The target was a ketosteroid isomerase-related protein from Lentzea: MTTPQANAHLARTMYRHFTENDVEGVVRLLAEDYELTDMATGESIRGHDGFRDWMRRSRAGLPDAVAEVMALHQDGDVVVAEVRNHGTHTGTLTMPDGTVYPATGRRLDVRGCEVLRFRAGRIVSCTVYYDALSMAHQLGI

The starting binder was a nanobody: QLQLVESGGGLVQAGGSMRLSCAASRNILFRAVGWHRQAPGKQRELVAKIAGKRIDYADSVKGRFTISRDNTKNTVYLQMNSLKVEDTAVYYCAAKKNLDKSLYWGQGTQVTVSS

Structure prediction before any mutation:
Amino acid sequence: MTTPQANAHLARTMYRHFTENDVEGVVRLLAEDYELTDMATGESIRGHDGFRDWMRRSRAGLPDAVAEVMALHQDGDVVVAEVRNHGTHTGTLTMPDGTVYPATGRRLDVRGCEVLRFRAGRIVSCTVYYDALSMAHQLGI
Amino acid sequence: QLQLVESGGGLVQAGGSMRLSCAASRNILFRAVGWHRQAPGKQRELVAKIAGKRIDYADSVKGRFTISRDNTKNTVYLQMNSLKVEDTAVYYCAAKKNLDKSLYWGQGTQVTVSS
């Protein structure tokens, strides 16, 4: 019954749910103690409610956001995803510190690397790497 | 834990200029950062704030002070021109911590303007 790429398949499913704005679809794949760490900012998001809030704020800022999977690399419990995040800043973007960036109409298109750790078929952590200066420049921040 | 370290304070004559620096221990690119000051016997007051490209100044310093940042150095600056004796204070760098409006604070740097 075991497939050698089960975690990679789950990662692909998670990104599809994200792009479809299916928050509960993503949450079902996350461990209860899930942690996302944004390595560009040093911020962490914890748990299912932390993820729901993070996704809500992101979608409010970029309602058309897409997480396009460019490549997946699995080594056991770890999946490294090369992801292209793109969309248009047509809504209000609220940062975790409460700072608000009103809509600019600018396009976002950034490549990143996301390291997903799995345990028992659930995502326990995601470490996100991307060029924050490029993102800020694109959005005019 | 974000650490903030102010530098550049000291003694300056009225009418002079001084530049303060606030070095952050990690990336502050998307974070709101500001300068506050506390004069002897007074409450700490916001002097200038920067969040992305948005900048706000207290009325008492508009036209004389300029806040800026160098994103490649994680550093925020306060350029203070046309200094007055009433600008004498301890100047603190602060950065928003979370949605609850709590702040990280530096230890402060003394600015003394002599007549």

The site included a target helix bearing Ala132, Leu133, Met135 and Ala136, the chain's end at Gly140 and Ile141, a loop at Ala40 and Thr41, and a hairpin from Thr94 to Tyr101. The nanobody's CDR1 touched all four, CDR2 met the chain's end and the hairpin, and CDR3 lay at the hairpin's turn. Numbering runs sequentially along each chain and follows no antibody scheme. Every structure and binding outcome here was computed, and none was measured.

The first mutant, K96L in CDR3, greatly improved predicted binding over the start. Lys96 had touched target Asp97 and hydrogen-bonded to its backbone. Leucine gave up that bond but lay along target Asp97, Gly98 and Thr99, while binder Ala32 moved its backbone hydrogen bond from Asp97 to Thr99. Despite its acidic residue, the turn apparently suited nonpolar packing better than a positive charge. This mutant became the parent, the design on which further replacements were made.

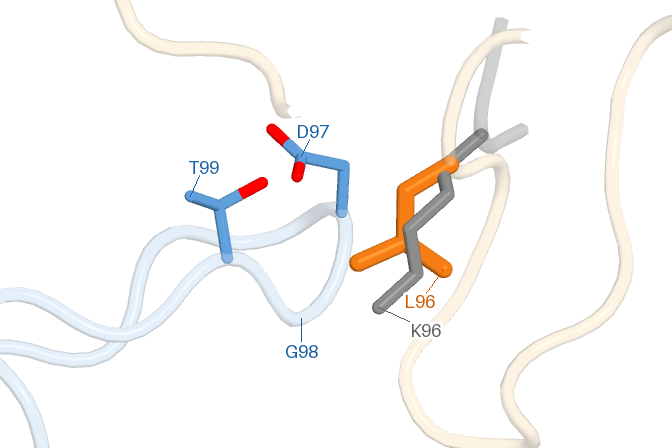
K96L beside target Asp97, Gly98 and Thr99, with the old side chain gray, the new one orange and target residues blue. Here and below, any dashes link polar atoms that lie close in one sampled model; only those that persist from model to model count as bonds in the text.

With A51M/L99D in place, predicted binding fell sharply. In the parent, Ala51 of CDR2 grazed target Thr99 and Tyr101, and Leu99 of CDR3 rested on target Arg57 and Gly98. The mutant could not be placed reliably on the target. Methionine may have been too long, or aspartate too short and polar to pack as leucine had.

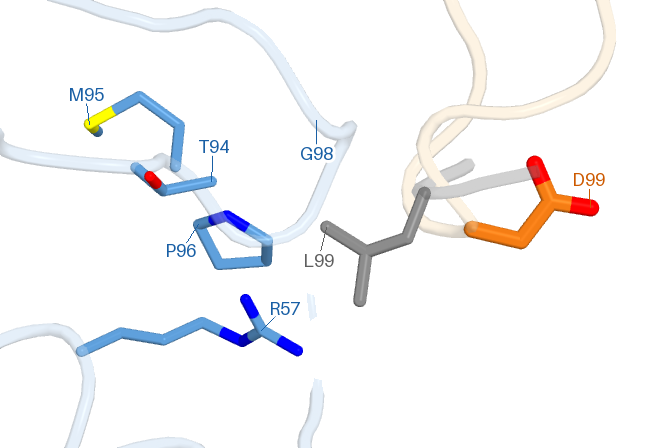
L99D laid onto the parent's pose, near target Arg57, Pro96 and Gly98.

With F30A/K97H, the modelled affinity dropped far below the parent's. Phe30 of CDR1 had nestled among target Met95, Ala132, Met135, Ala136 and Ile141, whereas Lys97 of CDR3 only brushed target Asp97. No dependable complex emerged. Removing the ring from that hydrophobic cluster was the likelier cause, although neither replacement was tried alone.

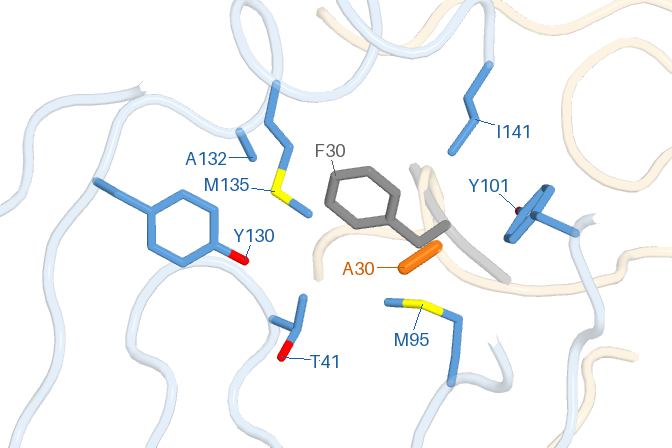
F30A superimposed on the parent's pose, among target Met95, Ala132, Met135 and Ile141.

The N27L/N98G mutant was predicted to engage the target more strongly. In CDR1, Asn27 had hydrogen-bonded to the backbone of target Ala40, and leucine instead packed against both Ala40 and Thr41. In CDR3, glycine kept the backbone hydrogen bond from position 98 to target Asp97, which required no side chain. Broader nonpolar contact, a freer backbone or both may have helped. Both replacements were carried into the new parent.

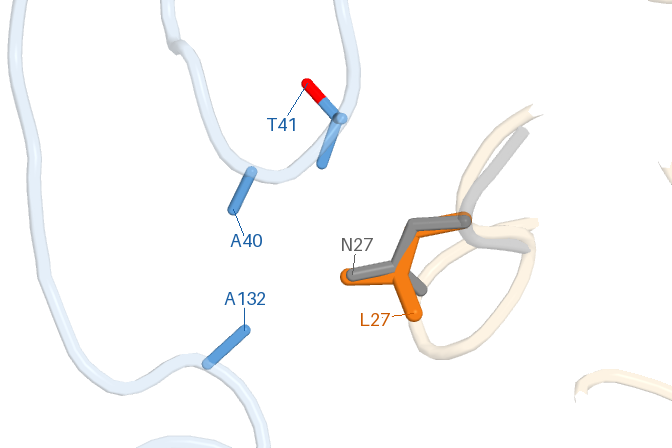
N27L beside target Ala40, Thr41 and Ala132.

R31Y/L99E was, by prediction, a much worse binder. Arg31 of CDR1 had formed a salt bridge with target Glu43 and leaned on Asp97, while binder Leu99 lay against target Arg57. The mutant had no trustworthy bound arrangement. Losing a positive charge and adding a negative one near these acidic residues plausibly hurt, as might the loss of leucine's packing.

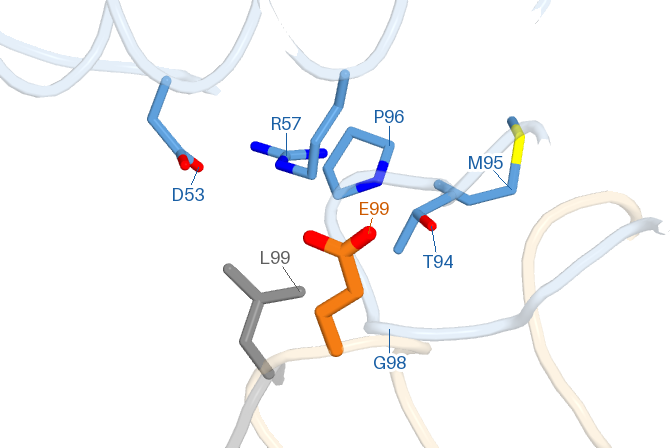
L99E laid onto the parent's pose, near target Asp53, Arg57 and Pro96.

K53R in CDR2 did essentially nothing to computed binding. Like lysine, arginine touched target Gly140. It added a hydrogen bond to that residue's backbone, but also brought its positive charge close to target Arg106. The bond and the repulsion may have cancelled, and the parent kept its lysine.

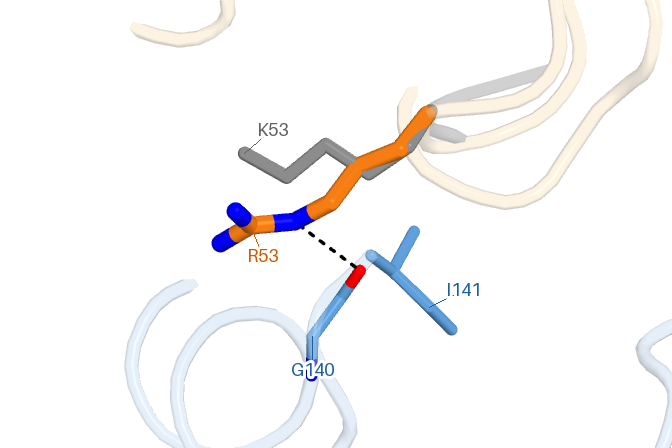
K53R beside target Gly140 and Ile141.

With G52L in CDR2, modelled binding fell steeply. Gly52 had sat just within reach of target Tyr101 and Ile141, and the leucine mutant could not be positioned with confidence. A glycine with little contact can look like an opening for a larger residue, but here there was probably too little room, or the loop needed glycine's flexibility.

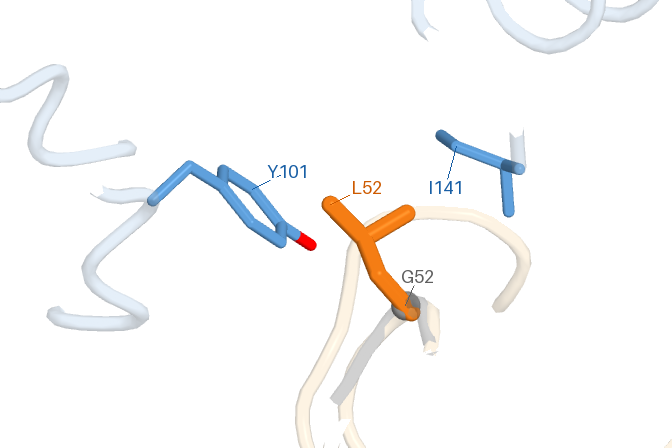
G52L beside target Tyr101 and Ile141.

With L29I/G98R, the expected affinity was much lower. Leu29 of CDR1 had covered target Ala132, Leu133 and Ala136, whereas isoleucine left that helix and made a backbone hydrogen bond to target Tyr101. Binder Arg98 lost the backbone bond to target Asp97 and scarcely met the turn, and binder Arg31 and Ala32 also lost packing on the hairpin. The loops appeared to have shifted, and new contacts near target Ala40 did not seem to compensate.

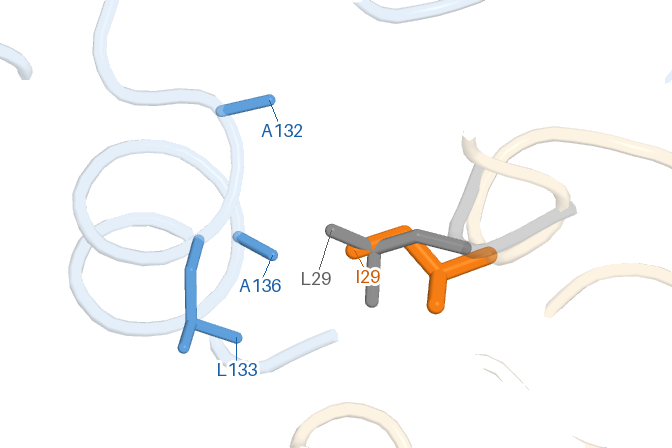
L29I beside target Ala132, Leu133 and Ala136.

The A51V mutant's predicted engagement with the target remained steady. Where alanine had only skimmed the hairpin, valine packed against target Tyr101, and binder Arg54 gained a contact with target Pro102. The position seemed to have room for a small branched side chain, but the added contact brought no clear benefit, so the parent was unchanged.

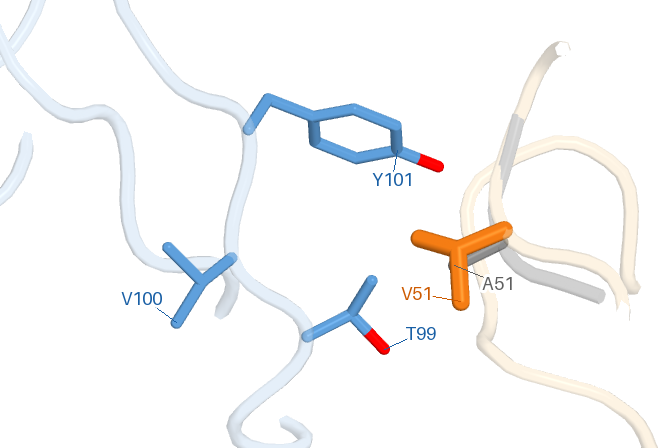
A51V beside target Thr99, Val100 and Tyr101.

R26H/R54K came out as a far weaker binder in the predictions. His26 in CDR1 lay against target Thr41 and Gly42, more contact than arginine had made. In CDR2, however, Arg54 had hydrogen-bonded to the backbone of target Val100, and lysine found no lasting partner. Its shorter reach may have cost an anchor even though the charge was conserved. CDR1 contacts also rearranged, so the cause remained uncertain.

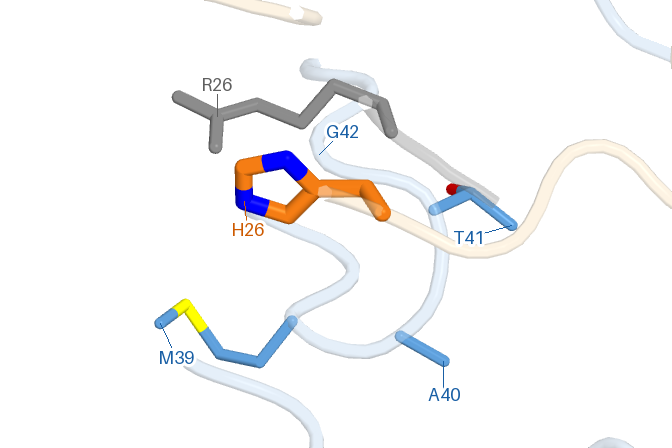
R26H beside target Met39, Ala40, Thr41 and Gly42.

R31K/L96I reduced predicted binding. Lys31 kept the salt bridge to target Glu43 and added one to Asp97. Ile96, though, touched only Asp97, where leucine had also covered target Gly98 and Thr99, and binder Gly98 lost its backbone bond to the turn. Isoleucine branches closer to the backbone than leucine, and that shape may have cost more than the extra salt bridge returned.

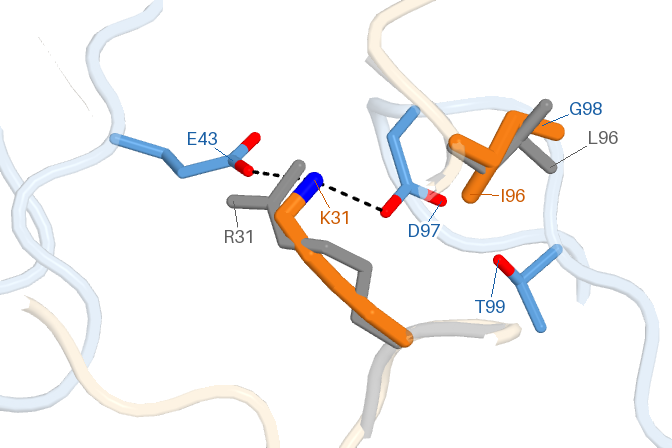
R31K/L96I beside target Glu43, Asp97, Gly98 and Thr99.

With L29I/G52A in place, computed binding declined. Ile29 retained only Ala132 on the target helix. Ala52 pressed on target Tyr101 and Ile141, and framework Asn71 gained a hydrogen bond to the backbone of Ile141, but binder Lys53 lost contact with target Gly140. Taken with G52L, this suggested that even a methyl group was unwelcome at position 52, although the pairing left that unproven.

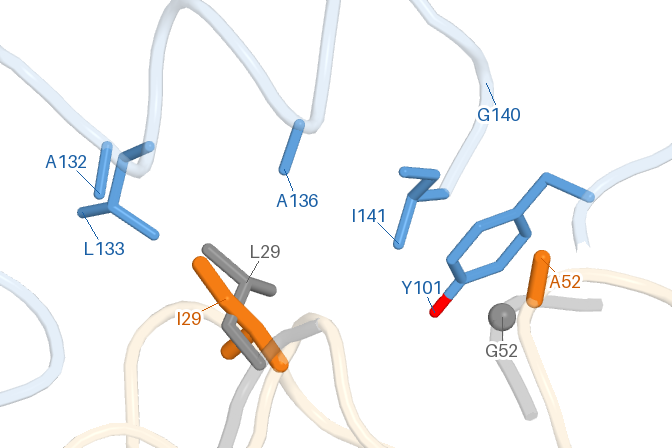
L29I/G52A beside target Tyr101, Ala132, Gly140 and Ile141.

With L27Y, the nanobody's modelled affinity fell a long way. Leucine had fitted against target Ala40 and Thr41, while tyrosine hardly touched either. The large, rigid ring probably could not settle against this loop as the smaller aliphatic side chain had.

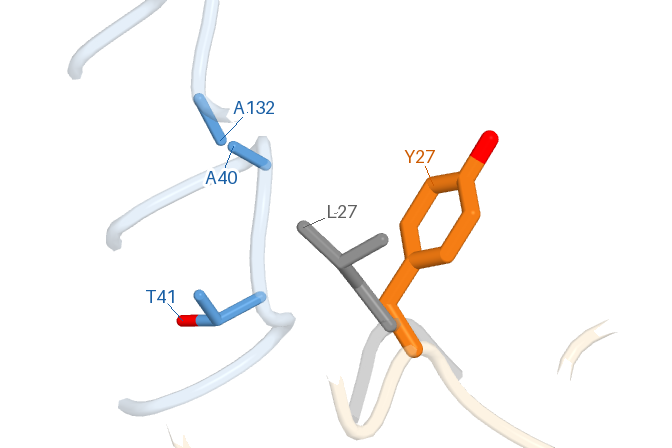
L27Y beside target Ala40, Thr41 and Ala132.

The G98L mutant's hold on the target was predicted to fade severely. Binder Gly98 had bonded backbone to backbone with target Asp97, and with leucine no convincing complex was obtained. Asparagine and glycine had both supported that bond, whereas the mutant carrying arginine had lost it. Since glycine and asparagine readily adopt backbone angles that strain other residues, this position may have depended on loop shape.

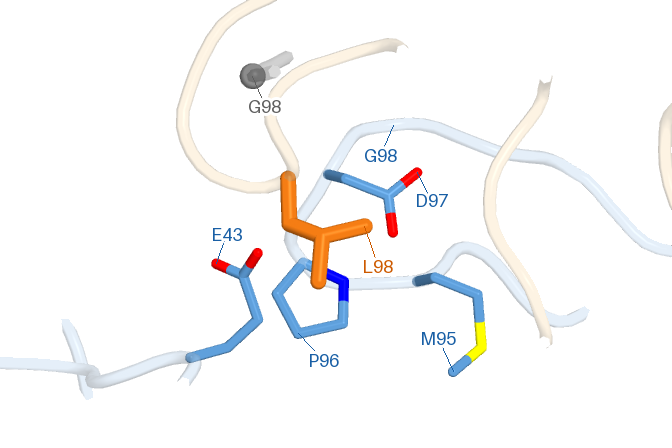
G98L overlaid on the parent's pose, near target Glu43, Pro96 and Asp97.

L29I/A51V was computed to be a better binder than the parent. Ile29 again touched only Ala132 on the target helix, and Val51 packed against target Tyr101. Binder Arg54 reached target Pro102, binder Leu99 regained target Gly98, and framework Asn71 bonded to the backbone of target Ile141, while Phe30 and Ala32 in CDR1 each lost some packing. Because A51V alone had been neutral, isoleucine appeared to help in its company. The contacts did not fully explain why, since the Asn71 bond had also appeared with L29I/G52A. Both replacements were kept.

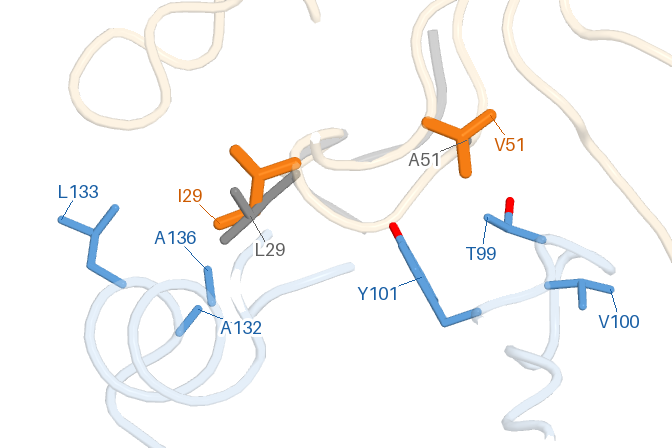
L29I/A51V beside target Thr99, Tyr101, Ala132 and Leu133.

The best design overall was therefore N27L/L29I/A51V/K96L/N98G, which had a confidently modelled interface and was predicted to bind far better than the start: QLQLVESGGGLVQAGGSMRLSCAASRLIIFRAVGWHRQAPGKQRELVAKIVGKRIDYADSVKGRFTISRDNTKNTVYLQMNSLKVEDTAVYYCAALKGLDKSLYWGQGTQVTVSS

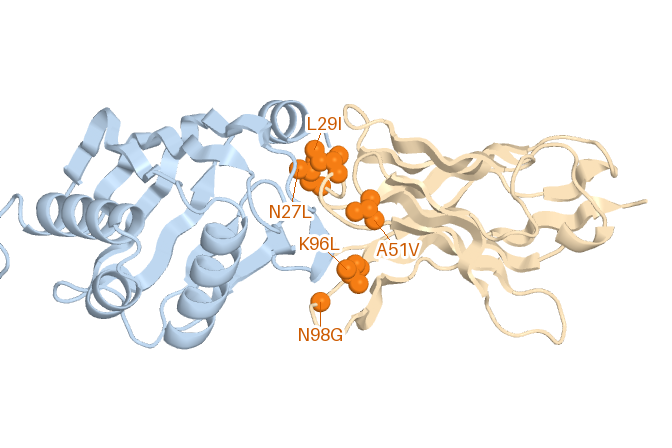
The whole final complex, with the target pale blue, the binder pale orange and the side chains that differ from the start as orange spheres.

Against this target, the predictions favored closely fitted nonpolar side chains on the binder: Phe30 in the hydrophobic cluster between helix and hairpin, Leu96 along the turn, Leu27 on the Ala40 loop and Leu99 against target Arg57, with Ile29 and Val51 as a pair. Around these, the favored designs kept Arg31 paired with target Glu43, Arg54 bonded to the hairpin backbone, and glycine at binder positions 52 and 98. Position 53 accepted lysine or arginine.

The clearest replacements to avoid were leucine at 52 or 98 and tyrosine at 27, each of which greatly weakened predicted binding on its own. Paired replacements also argued, less directly, against removing the ring at 30, placing an acid at 99, and assuming that lysine could stand in for Arg54 or isoleucine for Leu96.